Researcher: The binder covers a largely helical surface, with hydrophobic patches and nearby lysines, on a DUF559 domain-containing protein from Brevibacterium.

The target sequence, possibly one domain of the protein, is MRTLRSIEWLKLPVLNPLQVFSQLASVCSVESLVKVGDAAIGNWKSPPQFTLATLTEHISETKHLRARPKLEAAVDLIREDVDSPMETDLRLWAISRNLPEPEVHPAVYCPTIDRTLHPDLGYPKKKLALEYEGDHHRISEYQWAADIDRVNALRAAGWTVIRVTKSTSRQQLERDIRHHLGLQ

The starting minibinder is SDVAEIKKEIYEKMEKLDDDDREFFEEIYKSVMKKTKNAPEKRQIRFLKAVIEVIKFFSGSSSSSS

The two are predicted to dock like this:
């Protein structure tokens, strides 16, 4: 029969995270691998699964990696301190448009609140911040007010803040970023 | 089948992710399904188990999403 044996399949030994990542490379795009890698080395909702250093070592020491070029491309694009796949998407999108790579979580001292804030992405030399706004939360009144206060503090520190959602026109976003950075 | 059961587990775990993580993870799942649909069942299961392990990168490590 049928389904009883399939429960036992779910109890098979767990692959280590480096093996999991390397195996996915044969079936996923570079962009998807970078999102997985950013999550794996980060402190999202769980401790890091591996580090960029141990991933790089694994790739160099494993003789028979079928997707080595893709793994190497992903390693070049994986960054520390990313907090969501949407931050990765936005960073990789900027790179794909030949915009400068934005810095992940740049430090911004905000004098009006005497605190350092870290926008999702930014360009510190031009004081431009990108803040991704997720759709999954119906933002409570308190969270919405706190978001406004955060943006106001960044702006008081001399930063321009662009709020980005899934529905934000990427053409318009690119034009806005190029304008703020002084690019054509 | 064993494939059907592991797919059911994947779907259940995806339902517990927030919307942004679930959307991305669905992308990974679809890529795996597309690339392994004509592979032997044992290989399909191996890749589907890899999908389950990636969910841990997006959620608590040992806590099942129950």
């Amino acid at each position: 029969m049928r389904t009883l044996r399939s429960i036992e399949w779910l109890k098979l030994p767990v692959l280590n995270p480096l093996q999991v990542f390397s195996q996915l490379a044969s079936v996923c795009s570079v962009e998807s691998l970078v999102k997985v890698g950013d999550a794996a080395i980060g402190n999202w909702k769980s401790p890091p699964q591996f580090t960029l250093a141990t991933l790089t070592e694994h790739i160099s020491e494993t003789k028979h990696l079928r997707a080595r070029p893709k793994l190497e491309a992903a390693v070049d694009l994986i960054r520390e301190d990313v907090d969501s796949p949407m931050e990765t998407d936005l960073r990789l999108w900027a790179i794909s448009r030949n915009l400068p790579e934005p810095e992940v979580h740049p430090a911004v001292y905000c004098p009006t609140i005497d605190r350092t804030l870290h926008p999702d992405l930014g360009y510190p030399k031009k004081k431009l911040a990108l803040e991704y706004e997720g759709d999954h939360h119906r933002i409570s009144e308190y969270q919405w007010a706190a978001d406004i206060d955060r943006v106001n503090a960044l702006r008081a520190a001399g930063w321009t803040v662009i709020r980005v959602t899934k529905s934000t026109s990427r053409q318009q976003l690119e034009r806005d970023i190029r304008h703020h950075l002084g690019l054509q | 089948s064993d494939v059907a059961e592991i797919k059911k587990e994947i779907y259940e775990k995806m339902e517990k992710l927030d919307d942004d993580d679930r959307e991305f993870f669905e992308e990974i799942y679809k890529s795996v399904m597309k690339k392994t649909k004509n592979a032997p069942e044992k290989r399909q299961i191996r890749f589907l188990k890899a999908v389950i392990e990636v969910i841990k990168f997006f959620s608590g490590s040992s806590s099942s999403s129950s």

Modeller: The structures and binding effects here are all computed, not measured in a laboratory. The binder's second and third helices face the target. Its F24, F47, V54, F57 and F58 meet hydrophobic surface, while its acidic residues pair with target K35, K45 and K166. Each candidate is compared with the best design so far.

Researcher: How would you describe the impact of D18G+D20G+E23S on binding?

Modeller: Negative, the prediction says. Binder D18, in a loop, loses its salt bridge to target K45. On the second helix, positions 20 and 23 lose theirs to target K166. Stripping acids from beside these lysines probably costs attraction.

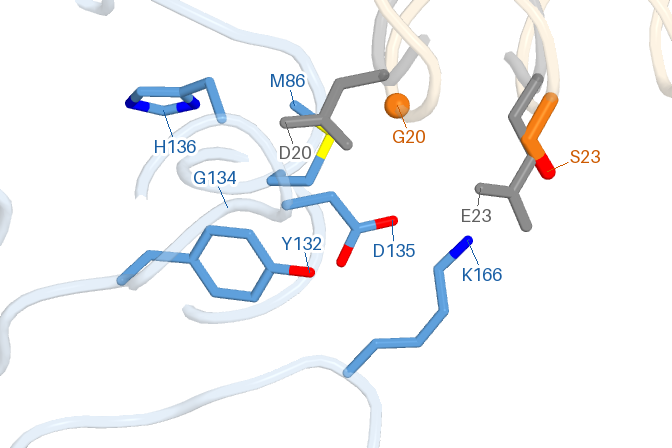
D20G and E23S near target M86 and K166, with old side chains gray, new ones orange and target residues blue. Here and below, any dashes link polar atoms that lie close in one sampled model; only those that persist from model to model count as bonds in the text.

Researcher: Does D20N+F47V+S59A improve complementarity at the interface?

Modeller: No, predicted binding worsens. Asparagine resembles aspartate but lacks the charge to pair with target K166. On the third helix, valine keeps phenylalanine's contact with target V27 but loses Q23. Binder position 59 only grazes the target either way.

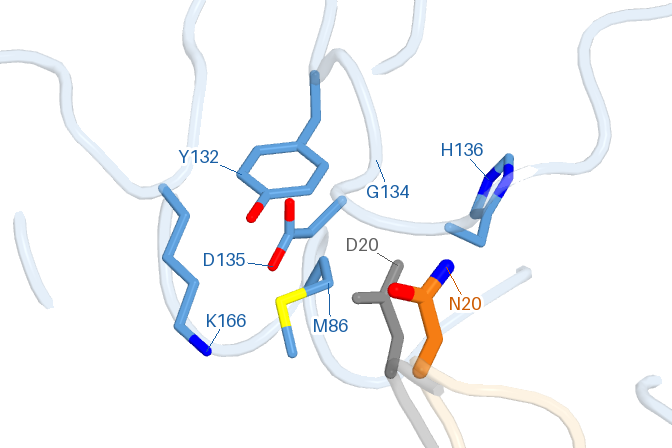
D20N beside target M86 and K166.

Researcher: Could D20S+E27Y+K56T weaken the interaction?

Modeller: Yes, it is predicted to weaken it greatly. The binder gives up the acids that paired with target K166 and K35, while its K56 was marginal. The new complex cannot be modelled reliably, so blaming those salt bridges is tentative.

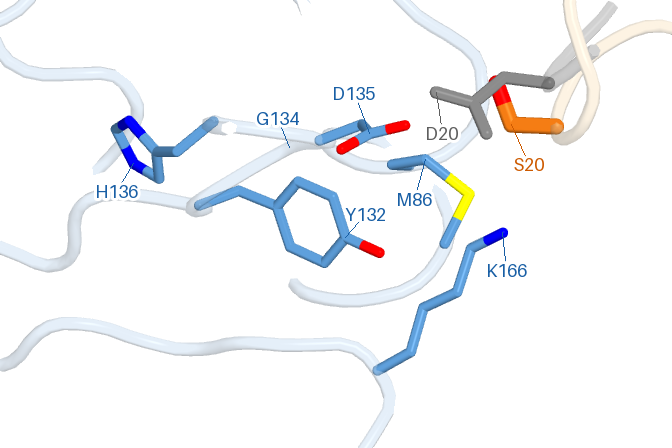
D20S with target M86 and K166.

Researcher: Tell me plainly whether E9K+D19E+F57W helps or harms binding.

Modeller: It helps, as modelled, and becomes the best design so far. On the third helix, tryptophan keeps phenylalanine's contacts with target P17, V36, A40 and Q49, reaches V20, and hydrogen-bonds to Q49 and the S46 backbone. Its larger ring, with a polar NH, seems suited to this partly polar site. Binder E19 may contribute by pairing with target K166, despite nearby D135. Binder position 9 makes no lasting contact.

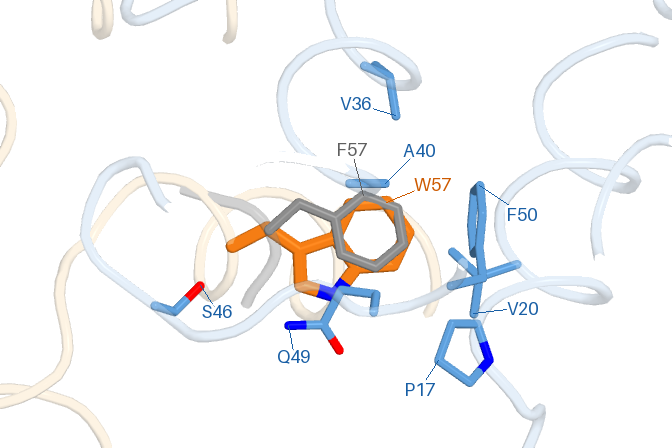
F57W among target P17, V20, V36, A40, S46 and Q49.

Researcher: Is this binder improved by D21S+R46L+A50S?

Modeller: It appears so in the prediction, and these substitutions are kept too. Binder S50, on the third helix, retains alanine's contact with target L24 and hydrogen-bonds to Q23, perhaps replacing the bond lost with binder R46. Binder S21 only skims target P85. Binder I45 and K49 gain contact with target W9, though W57 loses its bond to target Q49.

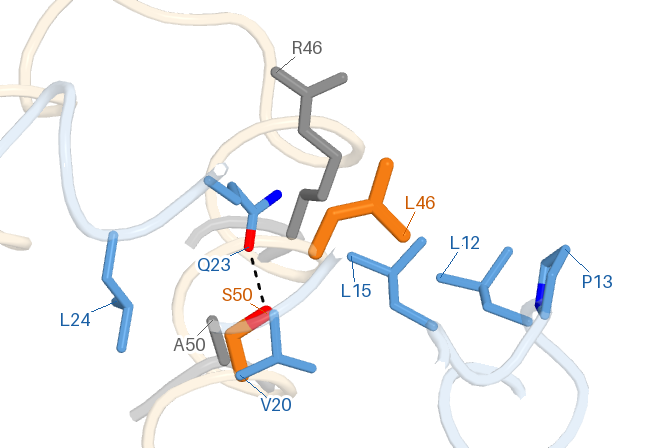
A50S and R46L near target L12, Q23 and L24.

Researcher: What impact does I6L+D20G+F47A have on binding?

Modeller: A strongly negative one, by prediction. Glycine cannot pair with target K166, and alanine lacks the ring that covered target Q23 and V27. The first helix's position 6 leaves target W9, as do binder I45 and K49. Any of these losses could matter.

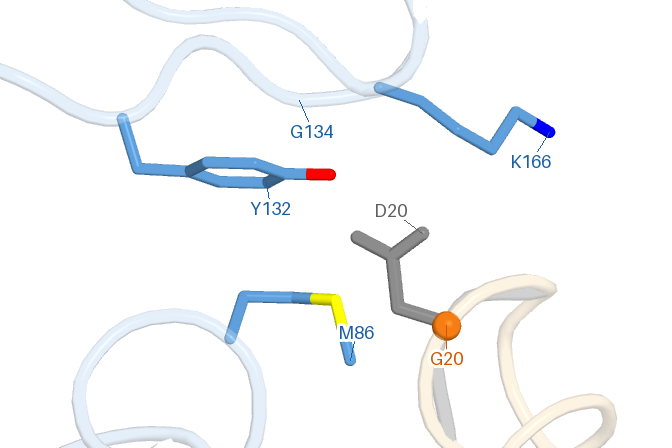
D20G near target M86 and K166.

Researcher: Does D2I+S50Y+G60Q make for a better fit?

Modeller: No, predicted binding is essentially unchanged, so it isn't adopted. Binder I2 meets target W9, removing a charge near target E8. Tyrosine spreads over target L15, V20, Q23 and L24 but forfeits serine's hydrogen bond, so gains and losses may cancel. Binder position 60 stays peripheral.

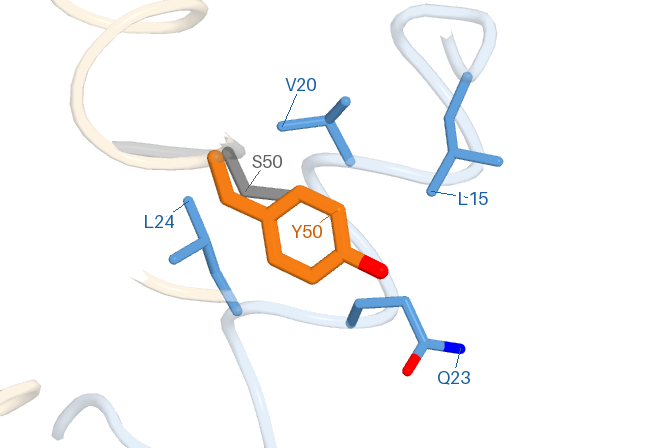
S50Y against target L15, V20, Q23 and L24.

Researcher: Could K42F+I45V+V54K weaken the interaction?

Modeller: Unlikely; predicted binding stays similar, and the best design so far stands. Along the third helix, F42 picks up target W9 as V45 lets it go, and position 54 trades target V36 for L15. The binder shifts, which may be how it accommodates lysine at a hydrophobic site.

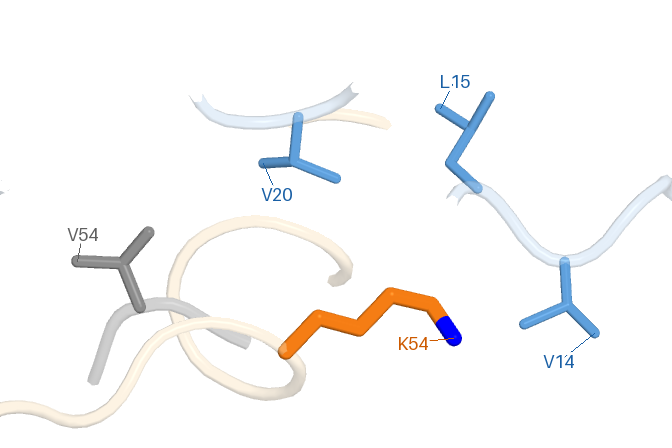
V54K near target V14, L15 and V20, with the old binder overlaid on the new pose.

Researcher: Plainly, does S31T+N38D+V54A help or harm?

Modeller: It is predicted to help, and is carried forward. Binder position 31 still only brushes target V27, and loop position 38 stays clear. Where valine pressed against target V36, alanine sits lightly by V20, L24 and V36, and binder W57 regains its hydrogen bond to target Q49. The smaller side chain may let the helix settle, though its effect isn't isolated.

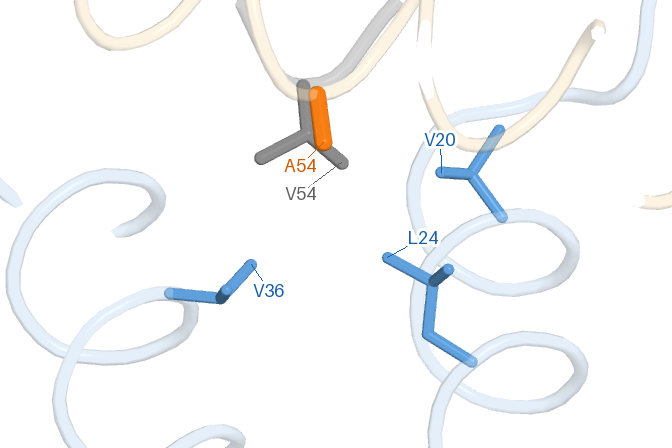
V54A beside target V20, L24 and V36.

Researcher: Is the binder improved by D20N+S21F+S62A?

Modeller: It appears not; predicted binding falls sharply. Binder F21 gains contact with target W44, S84 and P85, and tail position 62 stays free. Asparagine still touches target M86 but loses the K166 salt bridge, which the added ring apparently cannot make up for.

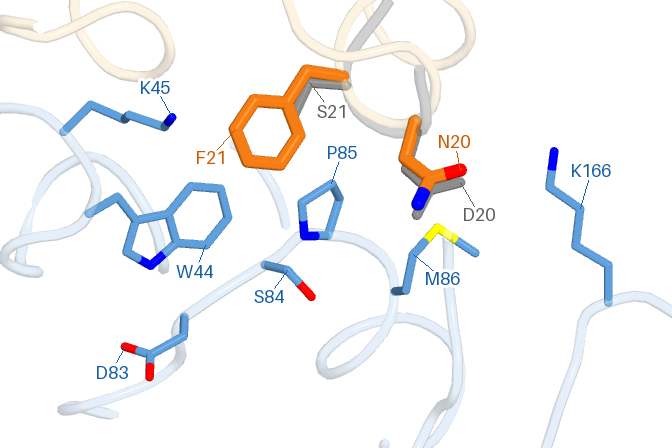
D20N and S21F near target W44, P85, M86 and K166.

Researcher: How would you describe the impact of D20Y+K49M+K56Y?

Modeller: Negative, according to the model. Tyrosine at 20 touches more of the target and hydrogen-bonds to its D89, but cannot form the K166 salt bridge. On the third helix, methionine gives up lysine's contacts with target W9 and L12, including a backbone hydrogen bond. Binder Y56 stays clear, and the pose shifts.

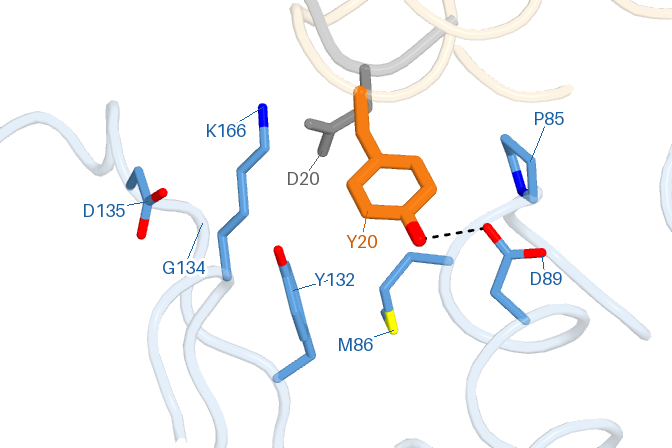
D20Y among target P85, M86, D89, Y132 and K166.

Researcher: Does S21A+W57R+S61T improve complementarity?

Modeller: No, computed binding is much worse. Arginine keeps target P17 and Q49 but abandons V20, V36, A40 and F50. A flexible, charged side chain is probably a poor replacement for a broad ring here. Binder positions 21 and 61 make little or no contact either way.

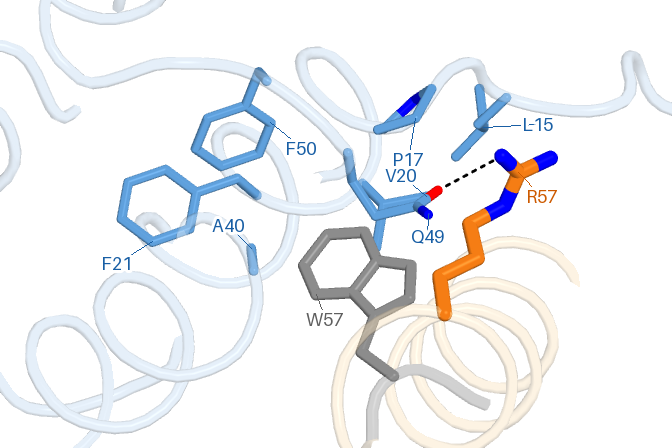
W57R near target P17, V20, A40, Q49 and F50.

Researcher: Could D2G+E53F+F58S weaken the interaction?

Modeller: Yes, weakening is predicted. On the third helix, F58 lay against target V36, A39, W44 and P85, and serine keeps only W44. Binder F53 adds target V14, apparently too little to compensate, while binder positions 2 and 6 lose target W9.

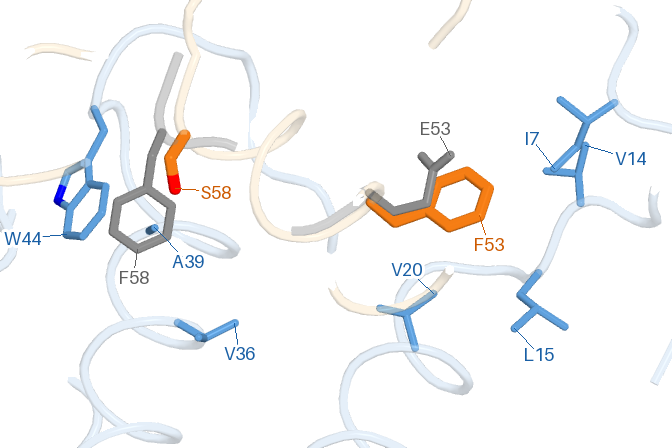
F58S and E53F near target V14, V20, V36, A39 and W44.

Researcher: Tell me whether K49F+S50W+K56F helps or harms.

Modeller: It harms predicted binding badly. Binder F49 loses lysine's hold on target W9 and L12, and F56 makes no lasting contact. Tryptophan at 50 drops the bond to target Q23 and lies toward P17, F21 and F50 as the binder shifts. Tyrosine was tolerated there, so bulk alone is an incomplete explanation.

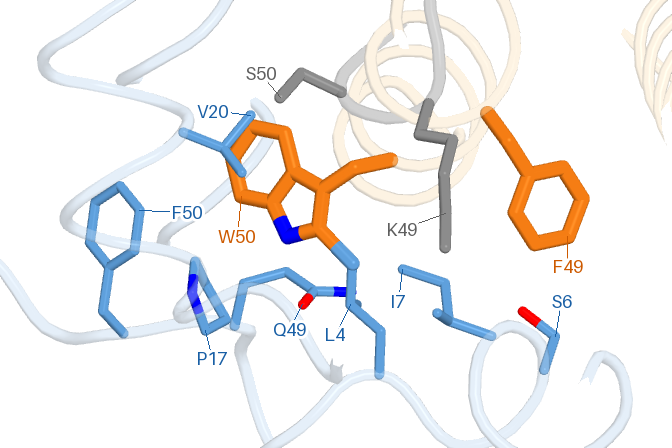
S50W and K49F with target P17, V20 and F50.

Researcher: Is the binder improved by E5K+S61E+S66Q?

Modeller: It appears not; the prediction hardly changes, so it isn't kept. The first helix loses E5's hydrogen bond to target W9, while binder E19 regains a salt bridge to target K166, a possible offset. Both tail positions stay away from the target.

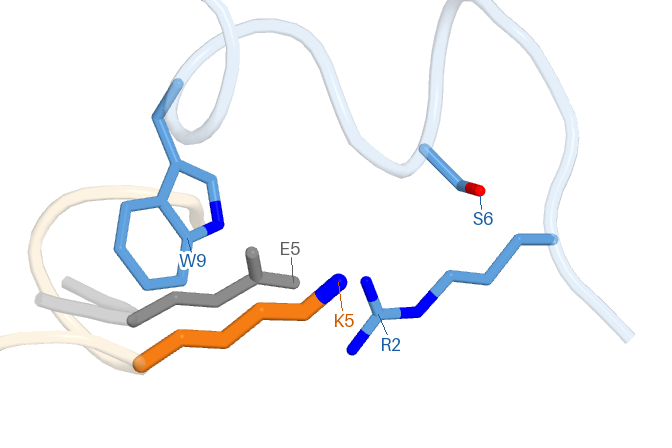
E5K near target R2, S6 and W9.

Researcher: What is the impact of E23I+V32Y+A54M?

Modeller: Strongly negative, in the prediction. Isoleucine removes a salt bridge to target K166. On the second helix, Y32 now contacts target L24 and V27, while binder M54 presses against target V20, L24 and V36. Together they may crowd the interface, since binder S50 loses target L24.

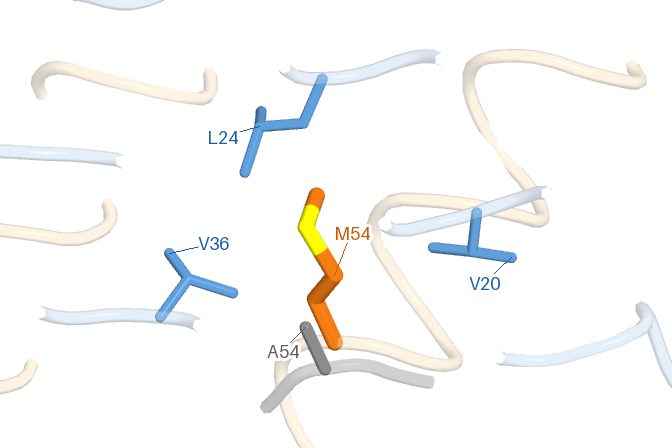
A54M against target V20, L24 and V36.

Researcher: Does F47S+E53L+S62M improve the fit?

Modeller: No, modelled binding worsens. Serine hydrogen-bonds to target Q23 but leaves V27, probably a poor exchange for phenylalanine's hydrophobic cover. Binder L53 touches target V20 just as glutamate did, and M62 stays free.

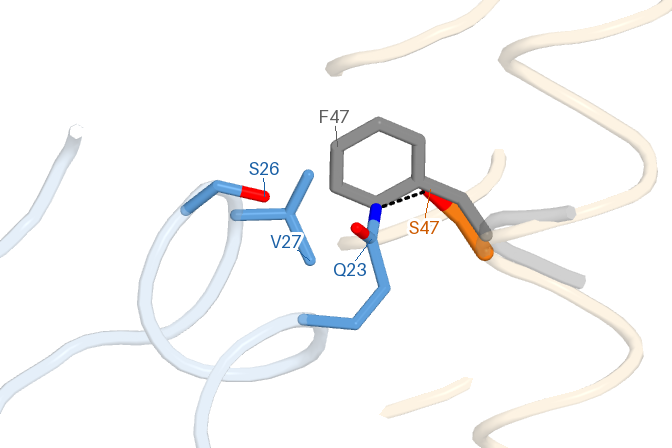
F47S beside target Q23, S26 and V27.

Researcher: Could L46F+F47L+S50E weaken the interaction?

Modeller: Yes, it is expected to. Binder F46 gains contact with target Q23, but L47 only grazes Q23 and V27, so hydrophobicity without the ring may not suffice. Binder E50 loses serine's bond to target Q23 and puts a charge against L15 and V20, which is probably unfavorable.

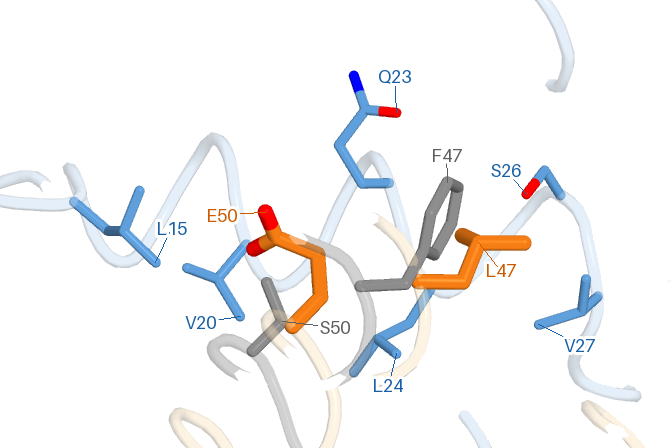
S50E and F47L near target L15, V20, Q23 and V27.

Researcher: Which design comes out best overall?

Modeller: The one carrying E9K+D19E+F57W, D21S+R46L+A50S and S31T+N38D+V54A. It is predicted to bind far better than the start, and its interface is modelled with confidence.

Its sequence is SDVAEIKKKIYEKMEKLDEDSREFFEEIYKTVMKKTKDAPEKRQILFLKSVIEAIKWFSGSSSSSS

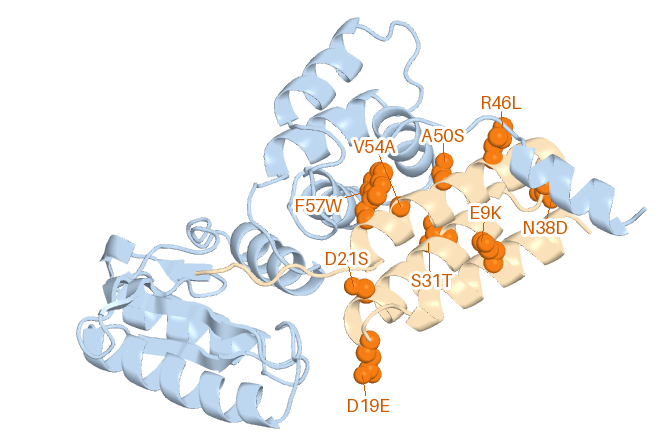
The whole final complex, with the target pale blue, the binder pale orange and side chains that differ from the start as orange spheres.

Researcher: What does this target want from a binder?

Modeller: The predictions favor aromatic rings on its hydrophobic patches: binder W57 between target P17, V36 and Q49, binder F58 against target A39, W44 and P85, and binder F47 over target Q23 and V27. Binder F24 also lies against target K35 and V36, but is never varied.

They favor acids at binder positions 20 and 23, facing target K166, and lysine at 49, beside target W9 and L12. Serine at 50, bonding to target Q23, and alanine at 54 belong to improved candidates, although larger residues there are sometimes tolerated. Changes in the tail show no clear benefit.

Substitutions always come in groups, so individual credit is an inference. Still, the predictions argue against neutralizing those acids, shrinking the rings, putting arginine at 57 or replacing K49 with a hydrophobic residue, even when new contacts appear in exchange.